Editing a minibinder against a Fibrobacter Panacea domain protein

An arginine sits in a loop of the target, on a surface it shares with aromatic side chains and acidic stretches of helix. The target is an antitoxin SocA-like Panacea domain-containing protein from Fibrobacter, possibly just one domain of it, and the binder is a 94-residue helical miniprotein. Every structure and outcome here is computed, and none is measured.

Target sequence: MSAFKPLFGKEVLLNAALWVATKLPEDQCRLHKIFKILWFADLYHLKKYGRTVTGDTYIAMNNGPVPSVLYDEMKFTPSEGDAFRRFDKGSEKGFVVPLKTVNSDFLSESDIEALSYSFDLYKDKSFDELTRLSHQHAWNSAQKSGMNTSIRIDEILDEIGADCELRKYVKDDILFRQAL

Starting binder: MSELEEIIEGFKKSKTLKELIKYYIEYAKKNKPTPLVARMFGELAAMLSKEENGGKISEKTLKLRKAARNVFFSKFDEELREEILKLAEEILKS

Computed backbone of the complex, before any changes:
Amino acid sequence: MSAFKPLFGKEVLLNAALWVATKLPEDQCRLHKIFKILWFADLYHLKKYGRTVTGDTYIAMNNGPVPSVLYDEMKFTPSEGDAFRRFDKGSEKGFVVPLKTVNSDFLSESDIEALSYSFDLYKDKSFDELTRLSHQHAWNSAQKSGMNTSIRIDEILDEIGADCELRKYVKDDILFRQAL
Amino acid sequence: MSELEEIIEGFKKSKTLKELIKYYIEYAKKNKPTPLVARMFGELAAMLSKEENGGKISEKTLKLRKAARNVFFSKFDEELREEILKLAEEILKS
């Protein structure tokens, strides 16, 4: 179980992931592709709107940023009510099956905008291309701190080129949500 | 008092989620709240709904939360502000 709590609750996180997973062809519905599409959607939404879509904490793993709470939700043996099942096909690993339909009542129009932008741009990119594109400042900074280190919000804000006003807004929003 | 200080004061003065939401409604009626306060209404309402409904979020509360999630960093117009306040008041009445 992840030690992290998603900033906007599991419902927002899982429905954002369901939105992506239900639109991918079965043979492309893989952990890695879902995770990278969500990472770039979060960067887009953070830069444009001052918050992420998912609210998850990303871990800098070898193949790029991994949303920690979402990763724990993708189980080989899901419980009743879980949104995803993970499975492998022999040597091909990391397939995902959505077990629920999307409830878009948890997603704003801006969330859908960011998810759509990222999906359209990255859905057809290869594993290696997506990995390379995700190995930017924030990922590199976390990797220098140690294996499987969480990616800090300050480093993400640096990567998107956030100005002082955006930085203050984002950090205040996080502080208030963590106080809840 | 700054908006941040007012938000902290609300937490200090409130014992329940309903009291906290009521505090911020009164603040928002007297002041022009920033996008940050408006977003908080959605989150507080979701917490209240889960507390009252065994962990589930009511349809009325989802409507408020979705409106609050449409609050943009760079844009927060009067129509959206009024909608959020109206929905927040409806949550307290139930």
């Amino acid at each position: 179980m992840s030690a992290f709590k998603p900033l906007f609750g599991k419902e927002v996180l899982l429905n954002a992931a369901l939105w992506v997973a239900t639109k991918l062809p079965e043979d492309q519905c893989r952990l890695h592709k879902i995770f990278k599409i969500l990472w770039f959607a979060d960067l887009y939404h953070l830069k444009k709107y001052g918050r992420t879509v998912t609210g998850d904490t990303y871990i800098a793993m070898n193949n790029g940023p991994v949303p920690s709470v979402l990763y724990d939700e993708m189980k080989f043996t899901p419980s009743e009510g879980d949104a995803f099942r993970r499975f492998d096909k022999g040597s091909e690993k990391g397939f995902v099956v959505p077990l629920k339909t999307v409830n878009s009542d948890f997603l704003s129009e801006s969330d859908i905008e960011a998810l759509s932008y990222s999906f359209d741009l990255y859905k057809d990119k290869s594993f290696d291309e997506l990995t390379r594109l995700s190995h930017q400042h924030a990922w590199n900074s976390a990797q220098k701190s140690g294996m499987n280190t969480s990616i800090r919000i300050d480093e993400i804000l640096d990567e998107i080129g956030a100005d002082c006003e955006l930085r203050k807004y984002v950090k205040d929003d996080i502080l208030f949500r963590q106080a809840l | 008092m700054s908006e941040l200080e007012e938000i902290i004061e609300g937490f200090k003065k409130s014992k329940t989620l309903k009291e906290l939401i009521k505090y911020y409604i009164e603040y928002a009626k007297k002041n022009k709240p920033t996008p940050l306060v408006a977003r908080m209404f959605g989150e507080l309402a979701a917490m209240l709904s889960k507390e009252e409904n065994g962990g589930k979020i009511s349809e009325k509360t989802l409507k408020l939360r979705k409106a609050a999630r449409n609050v943009f960093f760079s844009k927060f117009d009067e129509e959206l502000r009024e909608e959020i306040l109206k929905l927040a008041e409806e949550i307290l009445k139930s």

Each trial edits the parent, the best design so far. Edited residues belong to the binder, and the residues they touch belong to the target.

Trial 1 is Arg69→Lys, in helix 4. The arginine packs against target Phe8, Val12 and Arg51, hydrogen-bonds to the Val53 backbone and forms a salt bridge with Asp111. The modelled interaction gets much weaker, and the parent stays. The binder can no longer be placed reliably, which suggests that charge alone cannot replace arginine's flat, multiply bonding guanidinium group.

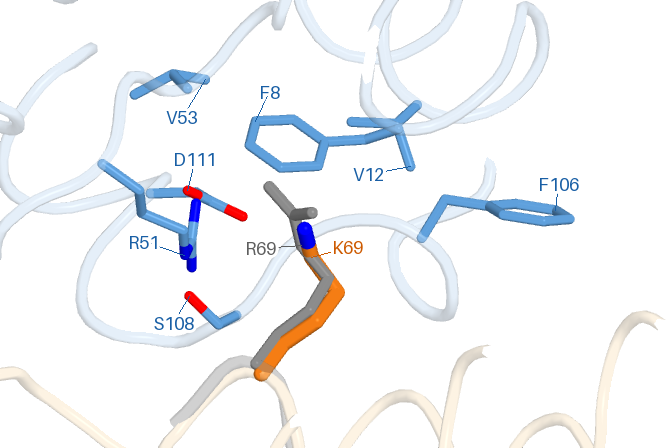
Arg69→Lys near Phe8, Arg51 and Asp111, with the old side chain gray, the new one orange and target residues blue. In every panel, a dashed line is a polar contact in that particular model; only those that persist from model to model count as bonds in the text.

Trial 2, Arg39→Asn, changes a helix 3 residue that hydrogen-bonds to target Tyr169 and lies against the likewise positive Arg51. The modelled interaction becomes much stronger, and the edit is carried forward. Asn39 hydrogen-bonds to Asp173 and Arg177. A neutral amide can partner both acid and base, and it probably relieves repulsion from Arg51.

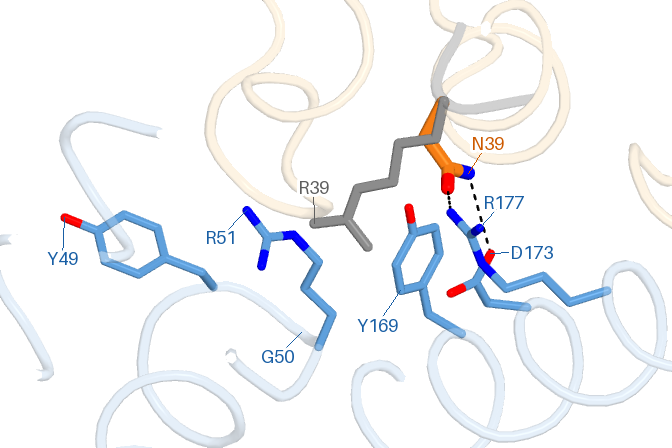
Arg39→Asn with target Arg51, Tyr169, Asp173 and Arg177.

Trial 3 makes Phe73→Tyr in the loop after helix 4, where the ring rests on target Glu165, Leu166 and Tyr169. A stronger modelled interaction follows, so Tyr73 joins the parent. It retains those neighbors and adds Tyr49 and Gly50, apparently filling the site more completely.

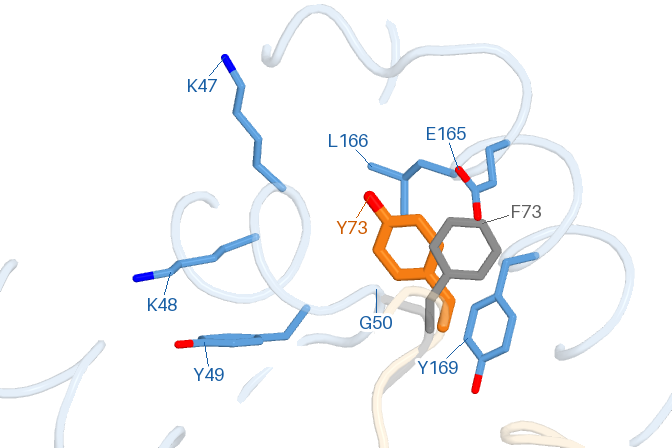
Phe73→Tyr among target Tyr49, Gly50, Glu165, Leu166 and Tyr169.

In trial 4, Phe72→Ile replaces the adjacent loop residue, which touches target Tyr49 and Ser110. The modelled interaction weakens sharply, and the edit is dropped. Ile72 touches only Tyr49, and its branching close to the backbone may fit this loop poorly.

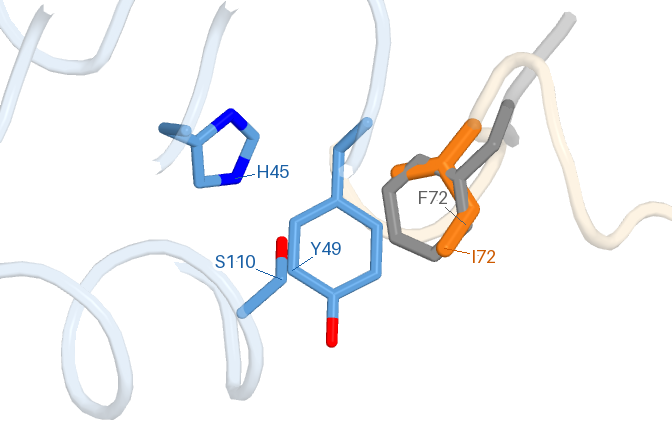
Phe72→Ile beside target Tyr49 and Ser110.

Trial 5 is Leu36→Tyr, where helix 3 meets target Tyr169, Asp172, Asp173 and Phe176. The modelled interaction is about unchanged, and Leu36 stays. Tyrosine covers the same residues and gains a backbone hydrogen bond to Tyr169, so there seems to be room for a ring but little reward.

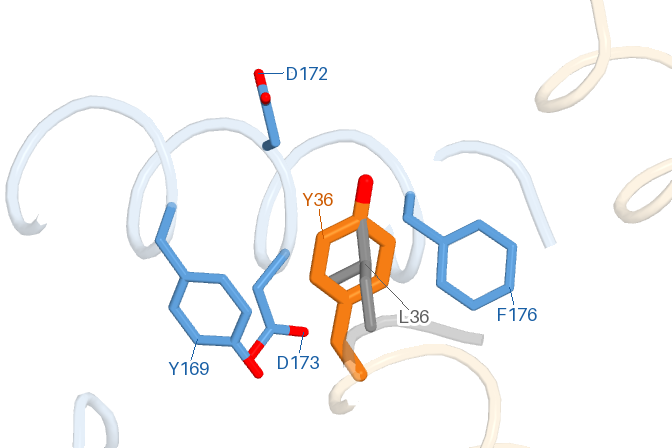
Leu36→Tyr against target Tyr169, Asp172, Asp173 and Phe176.

Trial 6, Phe72→Asn, returns to the ring lying on target Tyr49 and Ser110. The modelled interaction gets stronger, and this design becomes the parent. Asn72 keeps Tyr49 and hydrogen-bonds to the Lys48 backbone. Asparagine and isoleucine both give up Ser110, so the new bond, which isoleucine's side chain cannot make, is a likelier reason for the difference.

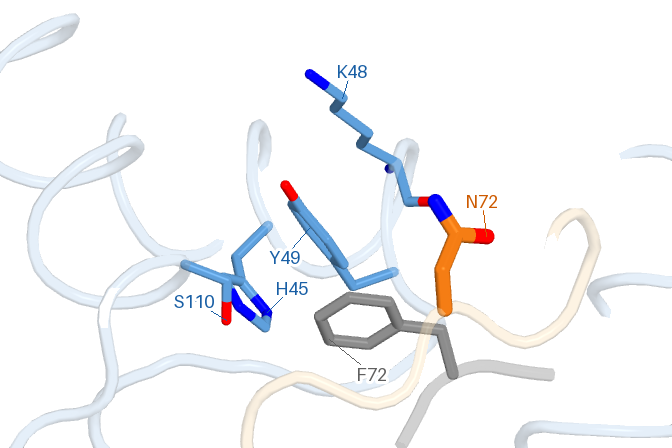
Phe72→Asn with target Lys48, Tyr49 and Ser110.

Trial 7 puts Met47→Phe into helix 3, where methionine leans on target Leu180. The result is a weaker modelled interaction, and Met47 stays. Phe47 makes no consistent contact with the target; a rigid ring may be unable to follow the flexible methionine's path.

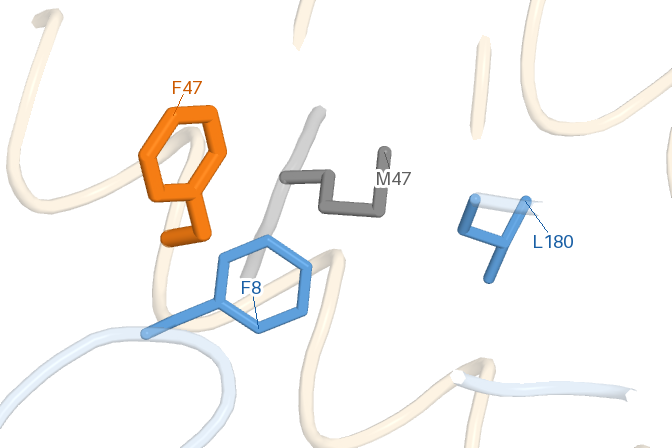
Met47→Phe near target Phe8 and Leu180.

Trial 8 is Arg69→Thr, at the side chain spanning target Phe8, Val12, Arg51, Val53 and Asp111. The modelled interaction gets far weaker, and the edit is discarded. Only a hydrogen bond from the residue's backbone to Arg51 survives, presumably because threonine is too short to reach the rest.

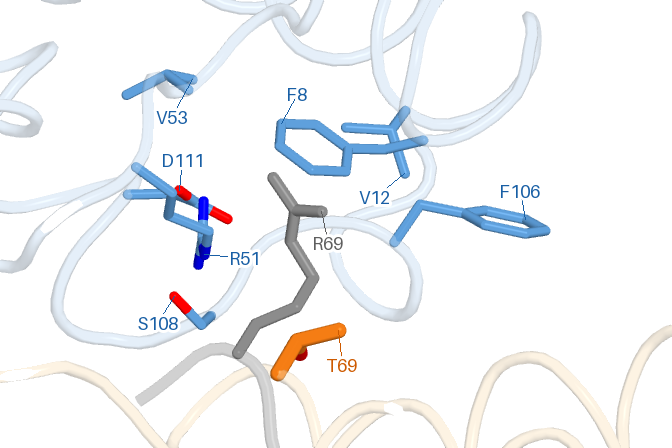
Arg69→Thr with target Phe8, Val12, Arg51, Val53 and Asp111.

With Phe11→His, trial 9 moves to helix 1 and a ring that contacts target Phe176, Ala179 and Leu180. Little changes in the modelled interaction, and the parent stands. His11 touches the same residues, suggesting that a smaller, more polar ring serves about as well.

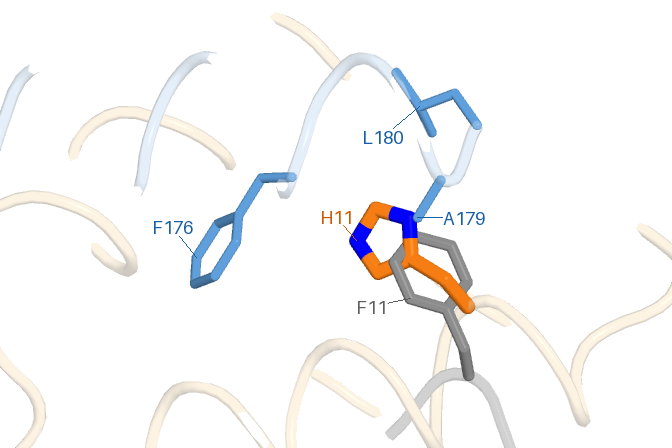
Phe11→His against target Phe176, Ala179 and Leu180.

Trial 10, Arg65→Gln, alters a helix 4 residue that hydrogen-bonds to the backbone of target Phe8. The modelled interaction comes out weaker, so Arg65 is kept. Gln65 only grazes Val12 and Phe106, apparently giving up the hold on Phe8 for little in return.

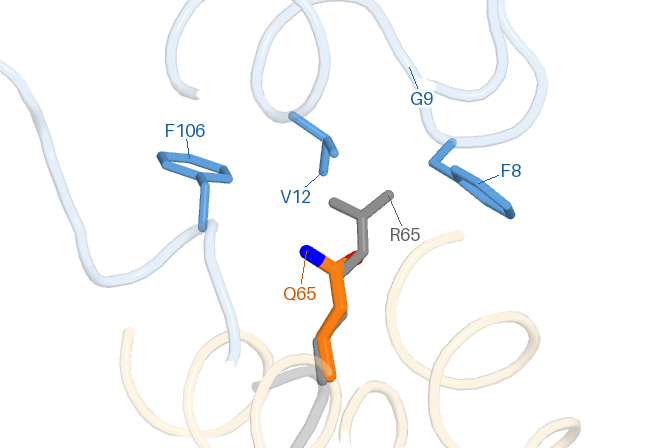
Arg65→Gln near target Phe8, Val12 and Phe106.

Trial 11 is Pro35→Leu in helix 3, where proline packs on target Tyr169 and hydrogen-bonds to it through the backbone. The edit makes the modelled interaction weaker and is set aside. Leu35 hardly meets Tyr169 despite its size. Proline's compact, constrained ring may be what positions this part of the helix.

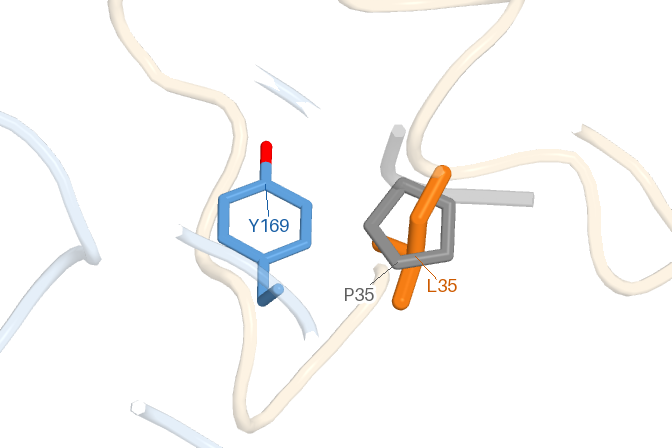
Pro35→Leu beside target Tyr169.

Trial 12 tries Tyr73→His. In the parent, this tyrosine contacts target Lys48, Tyr49, Gly50, Glu165, Leu166 and Tyr169, and shares a backbone hydrogen bond with Tyr49. The modelled interaction is much weaker, and Tyr73 stays. Histidine loses Lys48, Glu165 and the backbone bond, so its ring may be too small to bridge the site fully.

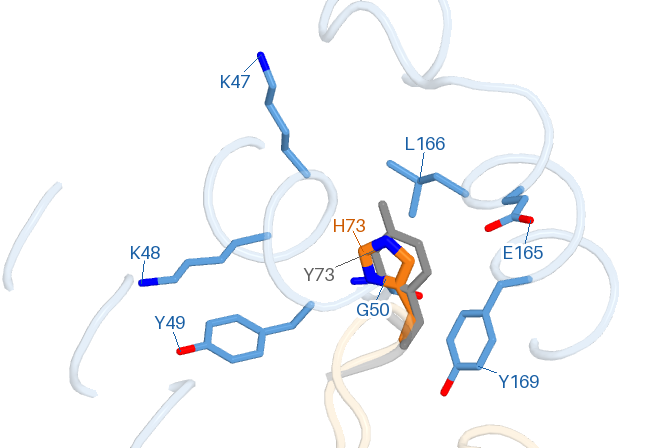
Tyr73→His among target Lys48, Tyr49, Glu165, Leu166 and Tyr169.

In trial 13, Arg65→Met replaces the side chain bonded to the backbone of target Phe8. The modelled interaction holds about level, and the parent is retained. Met65 packs on Phe8 instead. Read alongside glutamine, this suggests that contact with Phe8 matters more than charge or the type of contact.

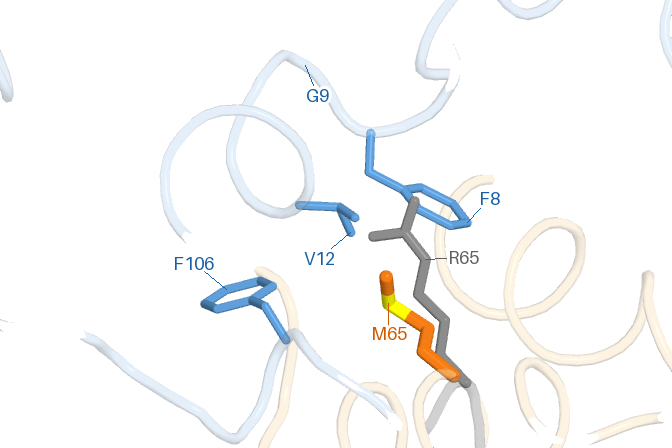
Arg65→Met near target Phe8, Val12 and Phe106.

Trial 14 is Tyr73→Glu, at the ring between the target's Tyr49 region and its helix bearing Glu165, Leu166 and Tyr169. The modelled interaction gets weaker, and the edit is not kept. Glu73 touches only Tyr169, probably for lack of a broad packing face. The contacts do not explain why it costs less than histidine, which keeps more of them.

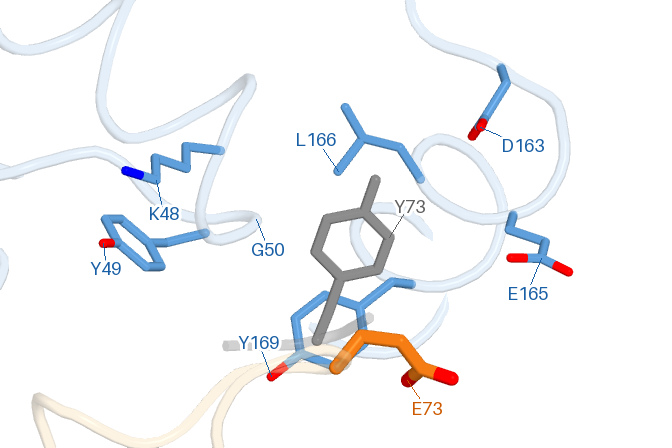
Tyr73→Glu with target Tyr49, Glu165, Leu166 and Tyr169.

Trial 15, Arg69→Pro, edits the residue that pairs with target Asp111 and packs on Phe8, Val12 and Arg51. A far weaker modelled interaction leaves the parent in place. No dependable binding arrangement emerges. Proline lacks arginine's reach and may also distort helix 4.

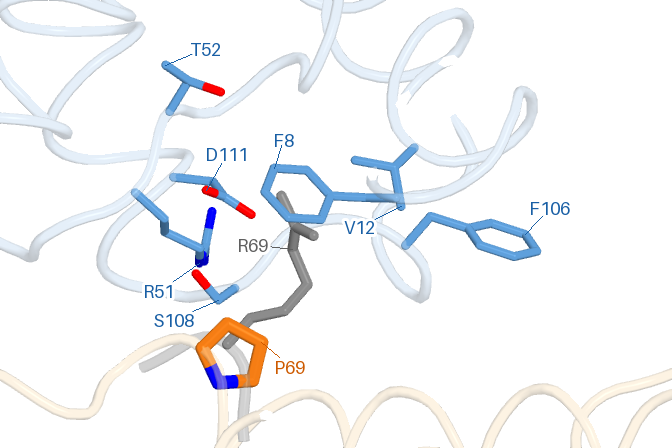
Arg69→Pro near target Phe8, Val12, Arg51 and Asp111.

Trial 16 makes Tyr73→Leu, where the ring spans target Lys48, Tyr49 and Gly50 on one side and Glu165, Leu166 and Tyr169 on the other. The modelled interaction becomes much weaker, and tyrosine remains. Leu73 holds only Leu166 and Tyr169, so hydrophobicity seems insufficient without the length to reach both sides.

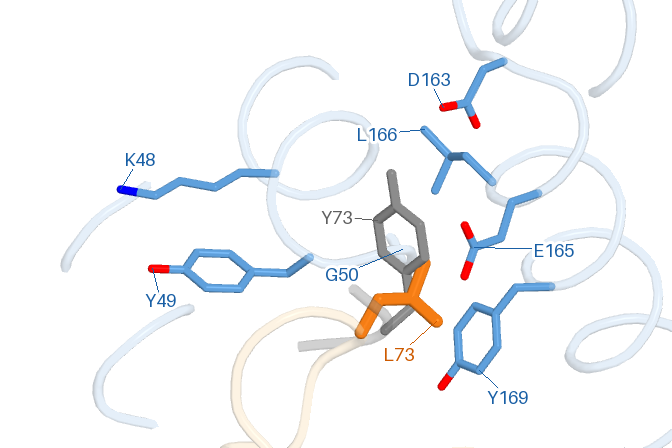
Tyr73→Leu with target Tyr49, Gly50, Leu166 and Tyr169.

Trial 17 is Arg69→Ser, at the side chain bonded to target Asp111 and the Val53 backbone. The modelled interaction weakens greatly, and the parent is unchanged. Like threonine, serine keeps just the bond from its backbone to Arg51. Every replacement tried here points to a need for both arginine's length and its bonding tip.

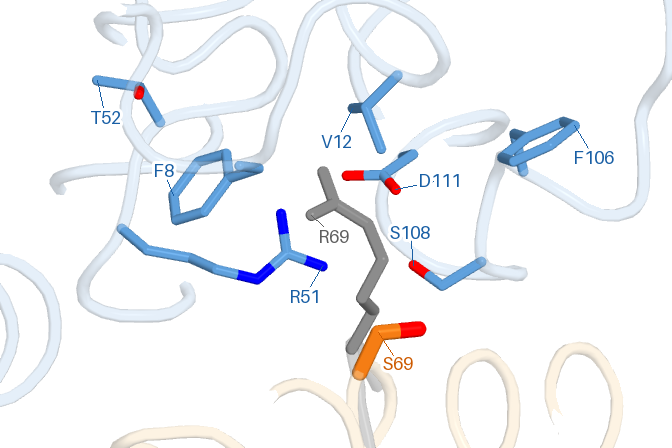
Arg69→Ser near target Phe8, Val12, Arg51 and Asp111.

The best design overall comes from trial 6 and carries Arg39→Asn/Phe72→Asn/Phe73→Tyr. Its modelled interaction is much stronger than that of the start, and its interface is predicted with confidence.

Final binder: MSELEEIIEGFKKSKTLKELIKYYIEYAKKNKPTPLVANMFGELAAMLSKEENGGKISEKTLKLRKAARNVNYSKFDEELREEILKLAEEILKS

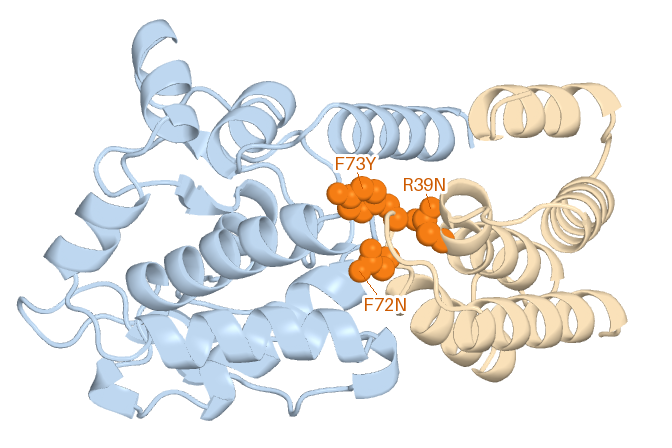
The final complex, with the target pale blue, the binder pale orange and the side chains of Arg39→Asn/Phe72→Asn/Phe73→Tyr as orange spheres.

Against this target, the predictions favor two anchors on the binder: Arg69, reaching target Asp111 and the Val53 backbone, and a large aromatic at 73, preferably tyrosine, bridging target Tyr49 and Tyr169. They also favor small neutral amides, with binder Asn39 bonding to target Asp173 and Arg177, and binder Asn72 to the target's Lys48 backbone.

Around these, the predictions prefer binder Pro35 on target Tyr169, binder Met47 on target Leu180, and arginine or methionine at binder position 65 to hold target Phe8. Binder position 11 tolerates phenylalanine or histidine, and 36 leucine or tyrosine. The binder choices they disfavor are any tested substitute for Arg69, smaller or non-aromatic side chains at 73, arginine at 39 beside the target's Arg51, isoleucine at 72, glutamine at 65, leucine at 35 and phenylalanine at 47.